# Mutating a minibinder against a Carnobacterium DUF4332 protein

The target is a DUF4332 domain-containing protein from Carnobacterium, possibly a single domain of it.

Target sequence: MIGYNELNKKDVERLESLGYKNSVILFETLSSSDKKTEIINDYGFEPEFIESIHTLIDLTRIQWGSPNFARMLVSAGYTNAKMVSMAGADELCGKLDKVNKENNYFKMKIGLRDIKRLVIATSYVS

Starting binder sequence: SEKEYYKAHFEFIYEIVLAMVGKDEERRKELKKVLKEFLKNPSKKGFYYYLYQMAIVLARYRASQ

Predicted structure:
């Protein structure tokens, strides 16, 4: 149906007119409580839309290898970069190994070295 | 290639958002449609355009909760 396309177009155009085509700049802006409030109140964006943009932009900052890895992270309860960055690598690796065994996302075991890299990478985006 | 990167990255984010809306079949249908449109021509411009489309779907889900 058509309604969301019209609203999406206007909201996207408004973000672009504010110069938020660069996801790093947008994330930094939305991470500031004062700037987020300014965008919502002064430019009239819906709070839920701005929060959802912030959520998705945060996810773009994570270097992921595949959609199947993403399904595995969510199955283990990790739905944003901050949660991953705050995890102990050993604990995260164990949880991912468990859900992988239960759901067969990958045939191979999840490597601790790869998980350490993931935790480090997500700490730069949180 | 750049197209392959944005395709994989978008599908990754799509799977997370799909999980966030859970059993809401209407929102899941909307997300699947967004993915289908993005996949017609994966690109950097399309990535951000359809990312914002997914943000609208997620916002609608959250408002309905």

All structures and effects on binding described here come from computational prediction rather than experiment.

## Step 1

The binder receives tyrosine in place of Phe47, which packs against the target's Thr60, and lysine in place of Ala55, which sits against the target's Ser52 and Ile53. If these mutations go ahead, the starting design is predicted to remain the better binder. The variant has no reliable pose. A long, charged lysine may not fit where a methyl group sat, although the tyrosine could also contribute.

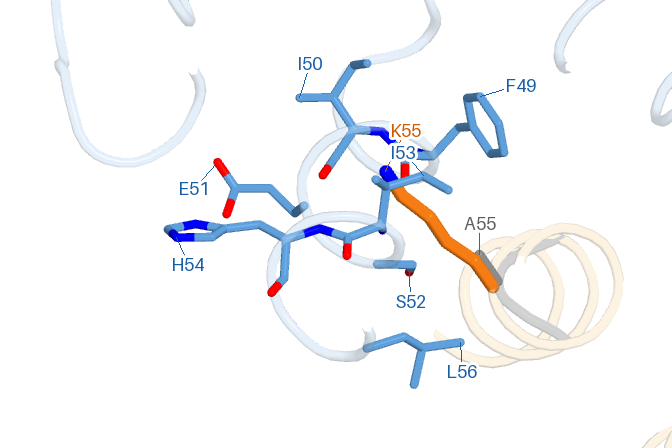
Lysine in place of Ala55, laid onto the earlier pose near target Ser52 and Ile53, with the old side chain gray, the new one orange and target residues blue. Throughout, dashed lines are the polar contacts of just the one model drawn; the text goes by what most predictions agree on, which may be fewer bonds.

## Step 2

Isoleucine goes in place of binder Glu15, which grazes the target's Arg71, and glutamate in place of Arg62, which hydrogen-bonds to the target's Ser52. The variant's predicted grip is looser than before. Its placement is uncertain, but one plausible cost is the new negative charge near the target's Glu48 and Glu51.

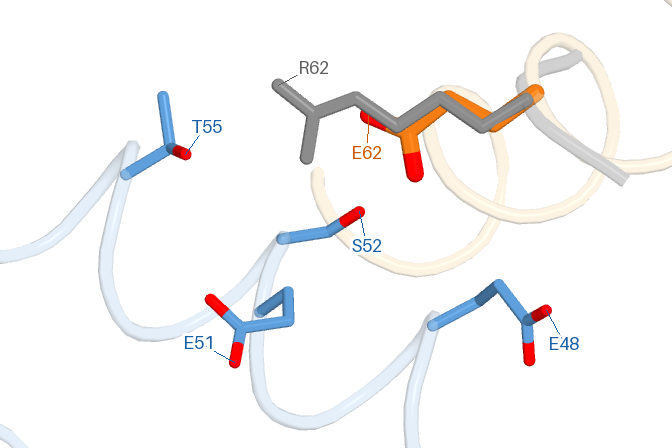
Glutamate in place of Arg62, laid onto the earlier pose near target Glu48, Glu51 and Ser52.

## Step 3

The binder takes asparagine in place of His9 and methionine in place of Arg62. The histidine packs against the target's Thr60 and hydrogen-bonds to its backbone, while the arginine bonds to the target's Ser52. Together, these mutations reduce predicted binding. No clear pose emerges. Methionine lacks arginine's hydrogen-bond donors and asparagine may reach less well than histidine, so either bond could be at risk.

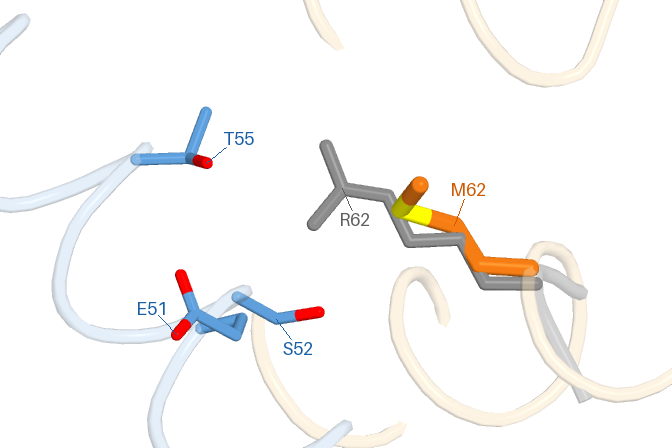
Methionine in place of Arg62, laid onto the earlier pose near target Ser52 and Thr55.

## Step 4

The only mutation is glutamate in place of binder Ala8, which just brushes the target's Pro67. The prediction flags a possible loss of affinity. The complex cannot be modelled with confidence, and so faint an original contact does little to explain why.

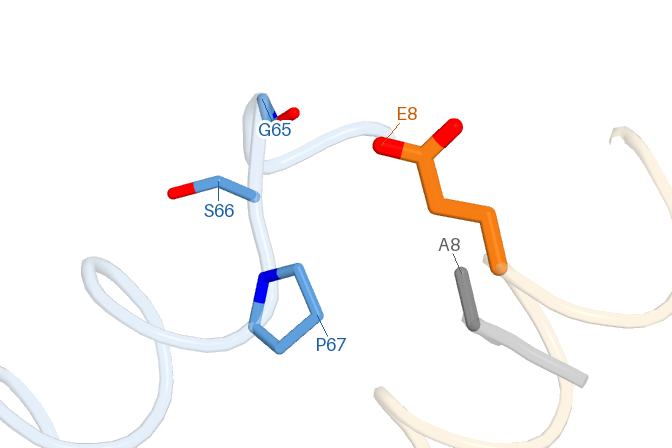
Glutamate in place of Ala8, with target Gly65, Ser66 and Pro67.

## Step 5

Lysine goes in place of binder Tyr48, which packs against and hydrogen-bonds to the target's Ser23, and glutamine in place of Ala55, next to the target's Ser52 and Ile53. The modelled association is disfavored relative to the best design so far. There is no dependable pose. Losing the aromatic ring, crowding position 55, or both could be responsible.

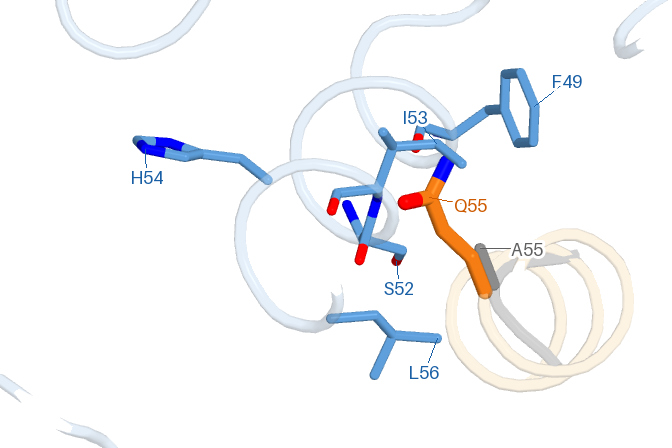
Glutamine in place of Ala55, laid onto the earlier pose near target Phe49, Ser52 and Ile53.

## Step 6

The binder gains arginine in place of Glu11, tryptophan in place of Phe12 and glutamate in place of Arg62. On the target, Glu11 packs against Pro67, Phe12 lightly touches Leu59, Trp64, Ser66, Pro67 and Ala70, and Arg62 bonds to Ser52. Predicted affinity stands below that of the best design so far. The docking is unresolved. Glu62 recurs from step 2, which makes it a suspect, though the bulkier ring and the charge reversal at position 11 may also matter.

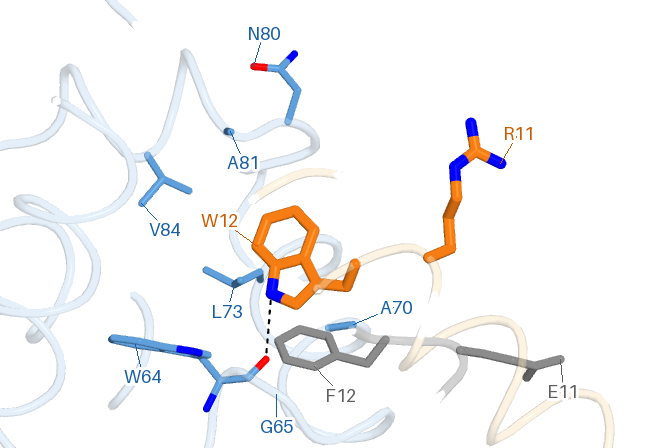
Tryptophan in place of Phe12 and arginine in place of Glu11, with target Trp64, Gly65 and Ala70.

## Step 7

Isoleucine goes in place of binder Leu51, which rests on the target's Leu56 and Thr60, and lysine in place of Gln53, which hydrogen-bonds to the target's Asn8. With these mutations, the best design so far is expected to remain the better binder. The variant finds no convincing pose. Isoleucine branches closer to the backbone and may pack differently, while lysine could be repelled by the target's Lys9.

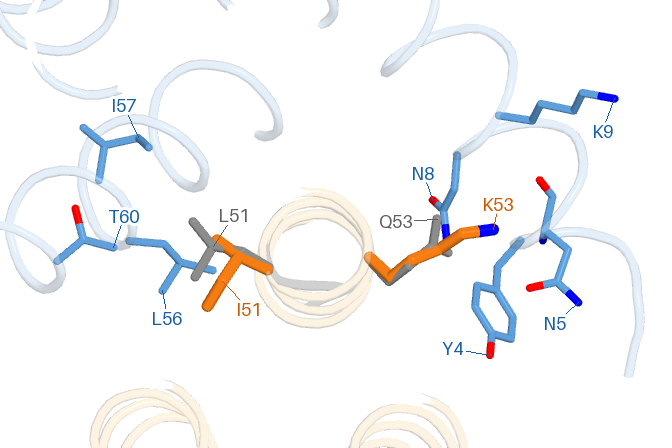
Isoleucine in place of Leu51 and lysine in place of Gln53, laid onto the earlier pose near target Asn8, Lys9, Leu56 and Thr60.

## Step 8

The binder takes aspartate in place of Ile13 and threonine in place of Phe47. Both original residues pack against the target's Thr60, and Ile13 also meets its Leu59. The computed grip is looser than before. No trustworthy pose is found, probably because two hydrophobic side chains over the same patch become small and polar, one of them charged.

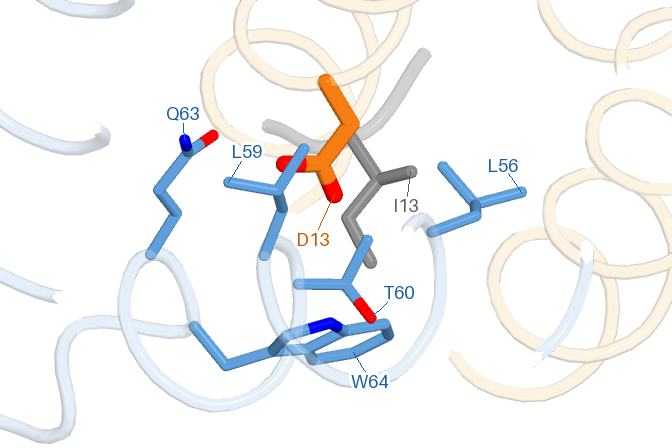
Aspartate in place of Ile13, with target Leu56, Leu59 and Thr60.

## Step 9

Threonine goes in place of binder Ile16, which packs against the target's Leu59 and Ala70. This mutation leaves predicted binding about the same, and it is not kept. Thr16 still meets Leu59 and touches the target's Thr79 instead of Ala70. Elsewhere, binder Ala8 gains the target's Pro67 and Ala55 its Leu56, while Ala59 loses its Glu48. Threonine shares isoleucine's branching and has a methyl group, which may preserve enough packing.

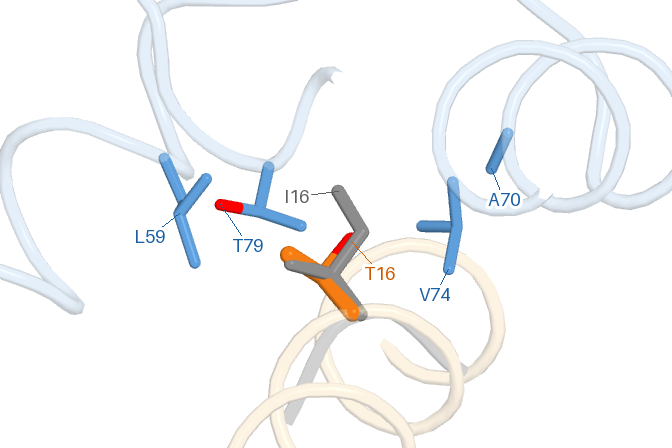
Threonine in place of Ile16, with target Leu59, Ala70, Val74 and Thr79.

## Step 10

The binder receives threonine in place of Ala55 and tyrosine in place of Ala59. On the target, Ala55 meets Ser52 and Ile53, while Ala59 packs against Glu48 and Phe49 and bonds through its backbone to Ser52. The prediction flags a possible drop in affinity. The pose is uncertain. Small side chains probably let the two helices approach closely here, and larger ones may hold them apart.

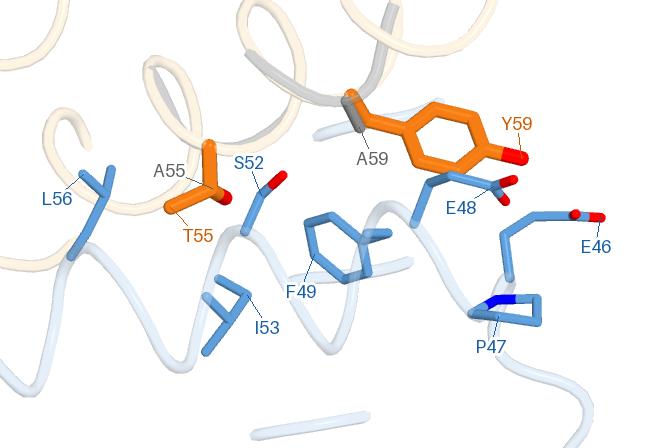
Tyrosine in place of Ala59 and threonine in place of Ala55, laid onto the earlier pose near target Glu48, Phe49, Ser52 and Ile53.

## Step 11

Glutamate goes in place of binder Tyr5, which grazes the target's Gln63, and proline in place of Ala55, beside the target's Ser52 and Ile53. The predicted association is less favorable than for the best design so far. No reliable pose results. Proline lacks a backbone amide hydrogen and may distort the binder's third helix, though its effect is not isolated.

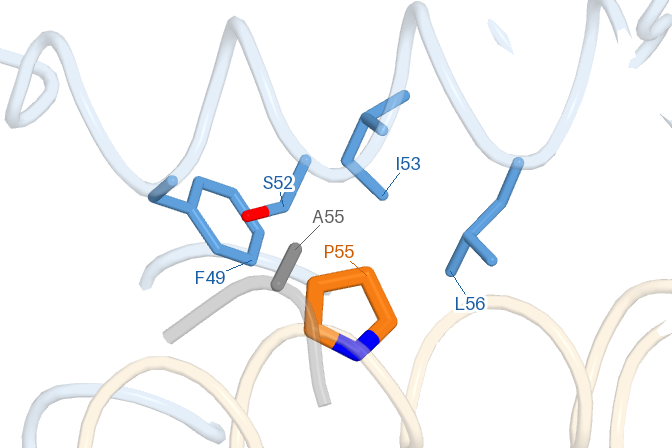
Proline in place of Ala55, with target Phe49, Ser52, Ile53 and Leu56.

## Step 12

The binder takes phenylalanine in place of Tyr5, at the fringe of the target's Gln63, and asparagine in place of Val17, which packs against the target's Leu56. Computed affinity falls below that of the best design so far. The model cannot place the variant confidently. A polar amide against leucine seems a likelier cost than a missing peripheral hydroxyl.

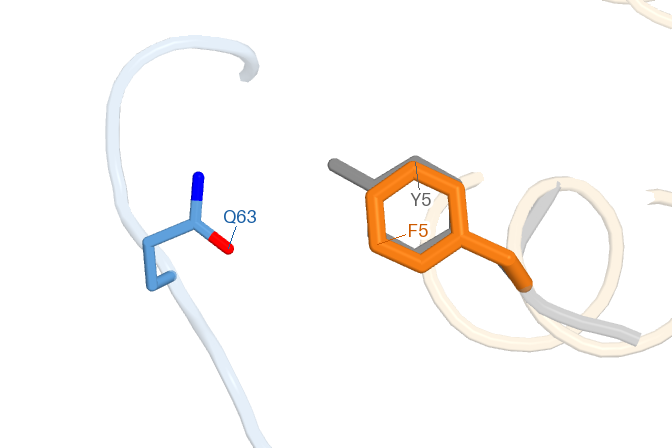
Phenylalanine in place of Tyr5, laid onto the earlier pose near target Gln63.

## Step 13

Phenylalanine goes in place of binder Tyr48, which packs against and hydrogen-bonds to the target's Ser23. With this mutation, the best design so far is predicted to be outperformed, and Phe48 is carried forward. The ring still packs against Ser23, without the hydrogen bond. The hydroxyl may have cost more to strip of water than its bond repaid. A useful role for the ring would also fit the result with lysine in step 5.

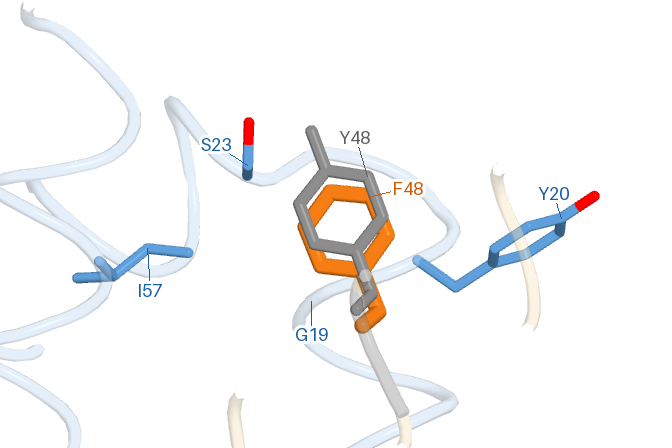
Phenylalanine in place of Tyr48, with target Tyr20, Ser23 and Ile57.

## Step 14

Isoleucine goes in place of binder Val17, which rests on the target's Leu56. The variant's modelled grip is looser than before, so valine stays. Ile17 still touches Leu56. Binder Glu15, Ile16 and Met20 gain contacts with the target's Pro67, Ala70 and Thr79, respectively, while binder Tyr49 loses the target's Val12. The extra carbon may nudge the binder out of its preferred fit, but the contacts alone do not explain the result.

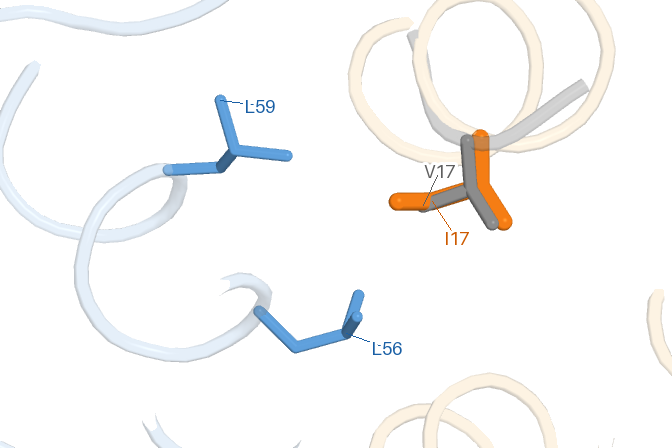
Isoleucine in place of Val17, with target Leu56 and Leu59.

## Step 15

The binder receives alanine in place of Ile16, leucine in place of Gln53 and tyrosine in place of Arg60. In the best design so far, Ile16 packs against the target's Leu59, Val74 and Thr79, Gln53 grazes its Val12, and Arg60 lies against its Tyr4. Together, these mutations boost predicted binding, and all are carried forward.

Ala16 only brushes Leu59 and Val74, and neither Leu53 nor Tyr60 touches the target consistently. The pose shifts, bringing binder Phe12 onto the target's Leu59 and Thr60 and binder Glu15 onto its Pro67, while binder Ile13 leaves Leu59. The gain may come from this repositioning, and no single mutation can be credited.

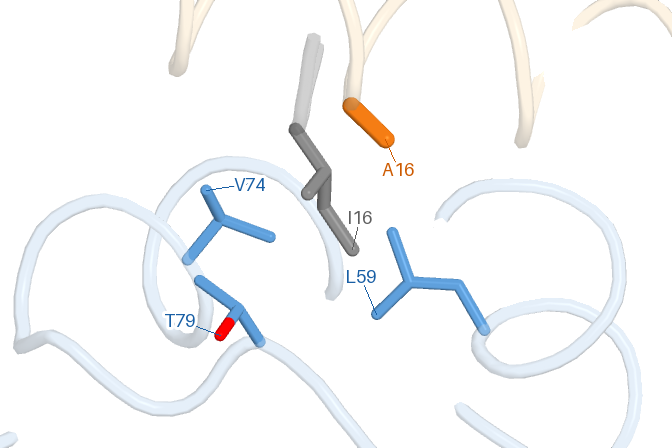
Alanine in place of Ile16, with target Leu59, Val74 and Thr79.

## Step 16

Leucine goes in place of binder Ile13, which now packs against the target's Leu56 and Thr60. The prediction flags little or no change in affinity, and isoleucine stays. Leu13 keeps Leu56 but loses Thr60. Taken with the aspartate of step 8, this suggests that hydrophobic character matters more here than exact branching.

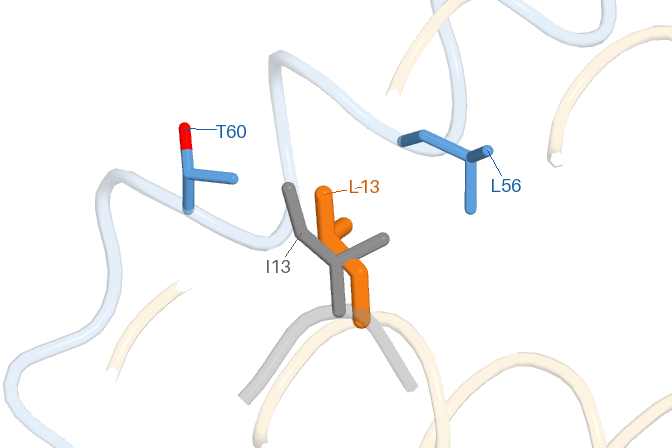
Leucine in place of Ile13, with target Leu56 and Thr60.

## Step 17

The binder takes glutamine in place of His9, which now only packs against the target's Thr60, and isoleucine in place of Ala16, which brushes the target's Leu59 and Val74. The predicted association is strongly favored over the best design so far, and both mutations are kept.

Gln9 hydrogen-bonds to the backbone of Thr60, and Ile16 packs against the target's Leu59, Trp64 and Val74. Binder Phe12 moves from the target's Leu59, Thr60 and Ala70 to its Ser66 and Pro67, and binder Met20 reaches its Thr79. Glutamine, longer than the asparagine of step 3, may suit the distance to the backbone, while isoleucine probably fills space that alanine left open. Their contributions cannot be separated.

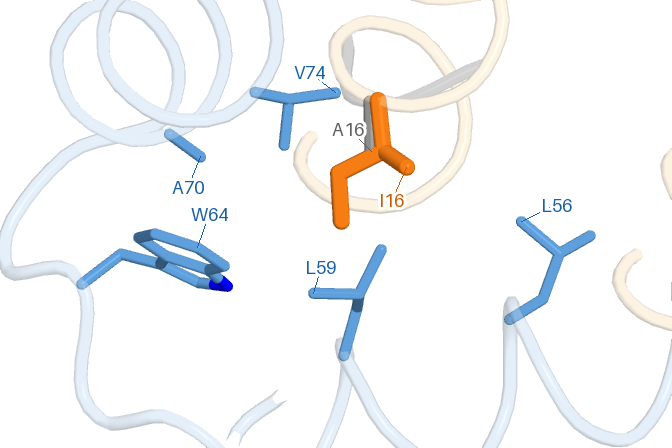
Isoleucine in place of Ala16, with target Leu59, Trp64 and Val74.

## The resulting design

The step 17 variant is the best overall, with a confidently modelled interface and far better predicted binding than the start. It carries Gln9, Phe48, Leu53 and Tyr60, with position 16 back at its original isoleucine.

Final binder sequence: SEKEYYKAQFEFIYEIVLAMVGKDEERRKELKKVLKEFLKNPSKKGFFYYLYLMAIVLAYYRASQ

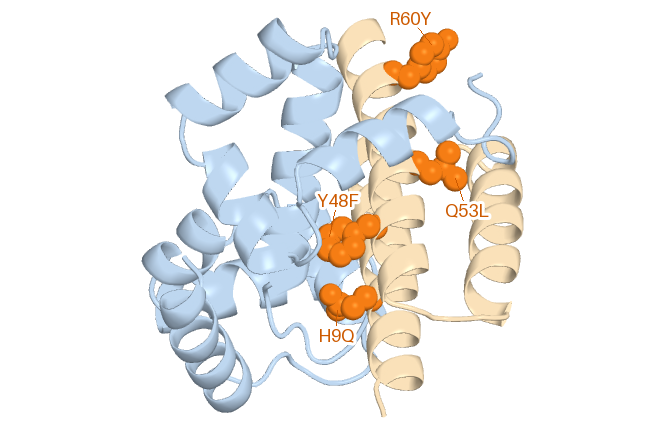
The final complex, with the target pale blue, the binder pale orange and side chains that differ from the start as orange spheres.

## What this target wants from a binder

The predictions favor a largely hydrophobic face built from the binder's first and third helices. In the first, Phe12, Ile13, Ile16, Val17 and Met20 cover the target's surface around Leu56, Leu59, Thr60, Trp64 and Val74. Position 13 accepts leucine and position 16 accepts threonine, whereas position 17 prefers valine even to isoleucine.

In the third helix, the predictions favor phenylalanine over tyrosine at position 48, against the target's Lys21, Asn22, Ser23 and Leu26. Binder Phe47, Leu51 and Tyr52 pack around the target's Val12, Ile53 and Ile57, and Leu53 now meets its Tyr4 and Leu7. Alanine appears best suited to positions 55 and 59, close to the target's Ser52.

Polar contacts flank this face: binder Gln9 bonds to the backbone of the target's Thr60, Glu15 forms a salt bridge with its Arg71, and Arg62 bonds to its Ser52 and Thr55. The predictions argue against glutamate at position 8 and, less firmly because these mutations came with others, against bulk or proline at 55, bulk at 59, polar residues at 13 and 17, and the loss of Arg62.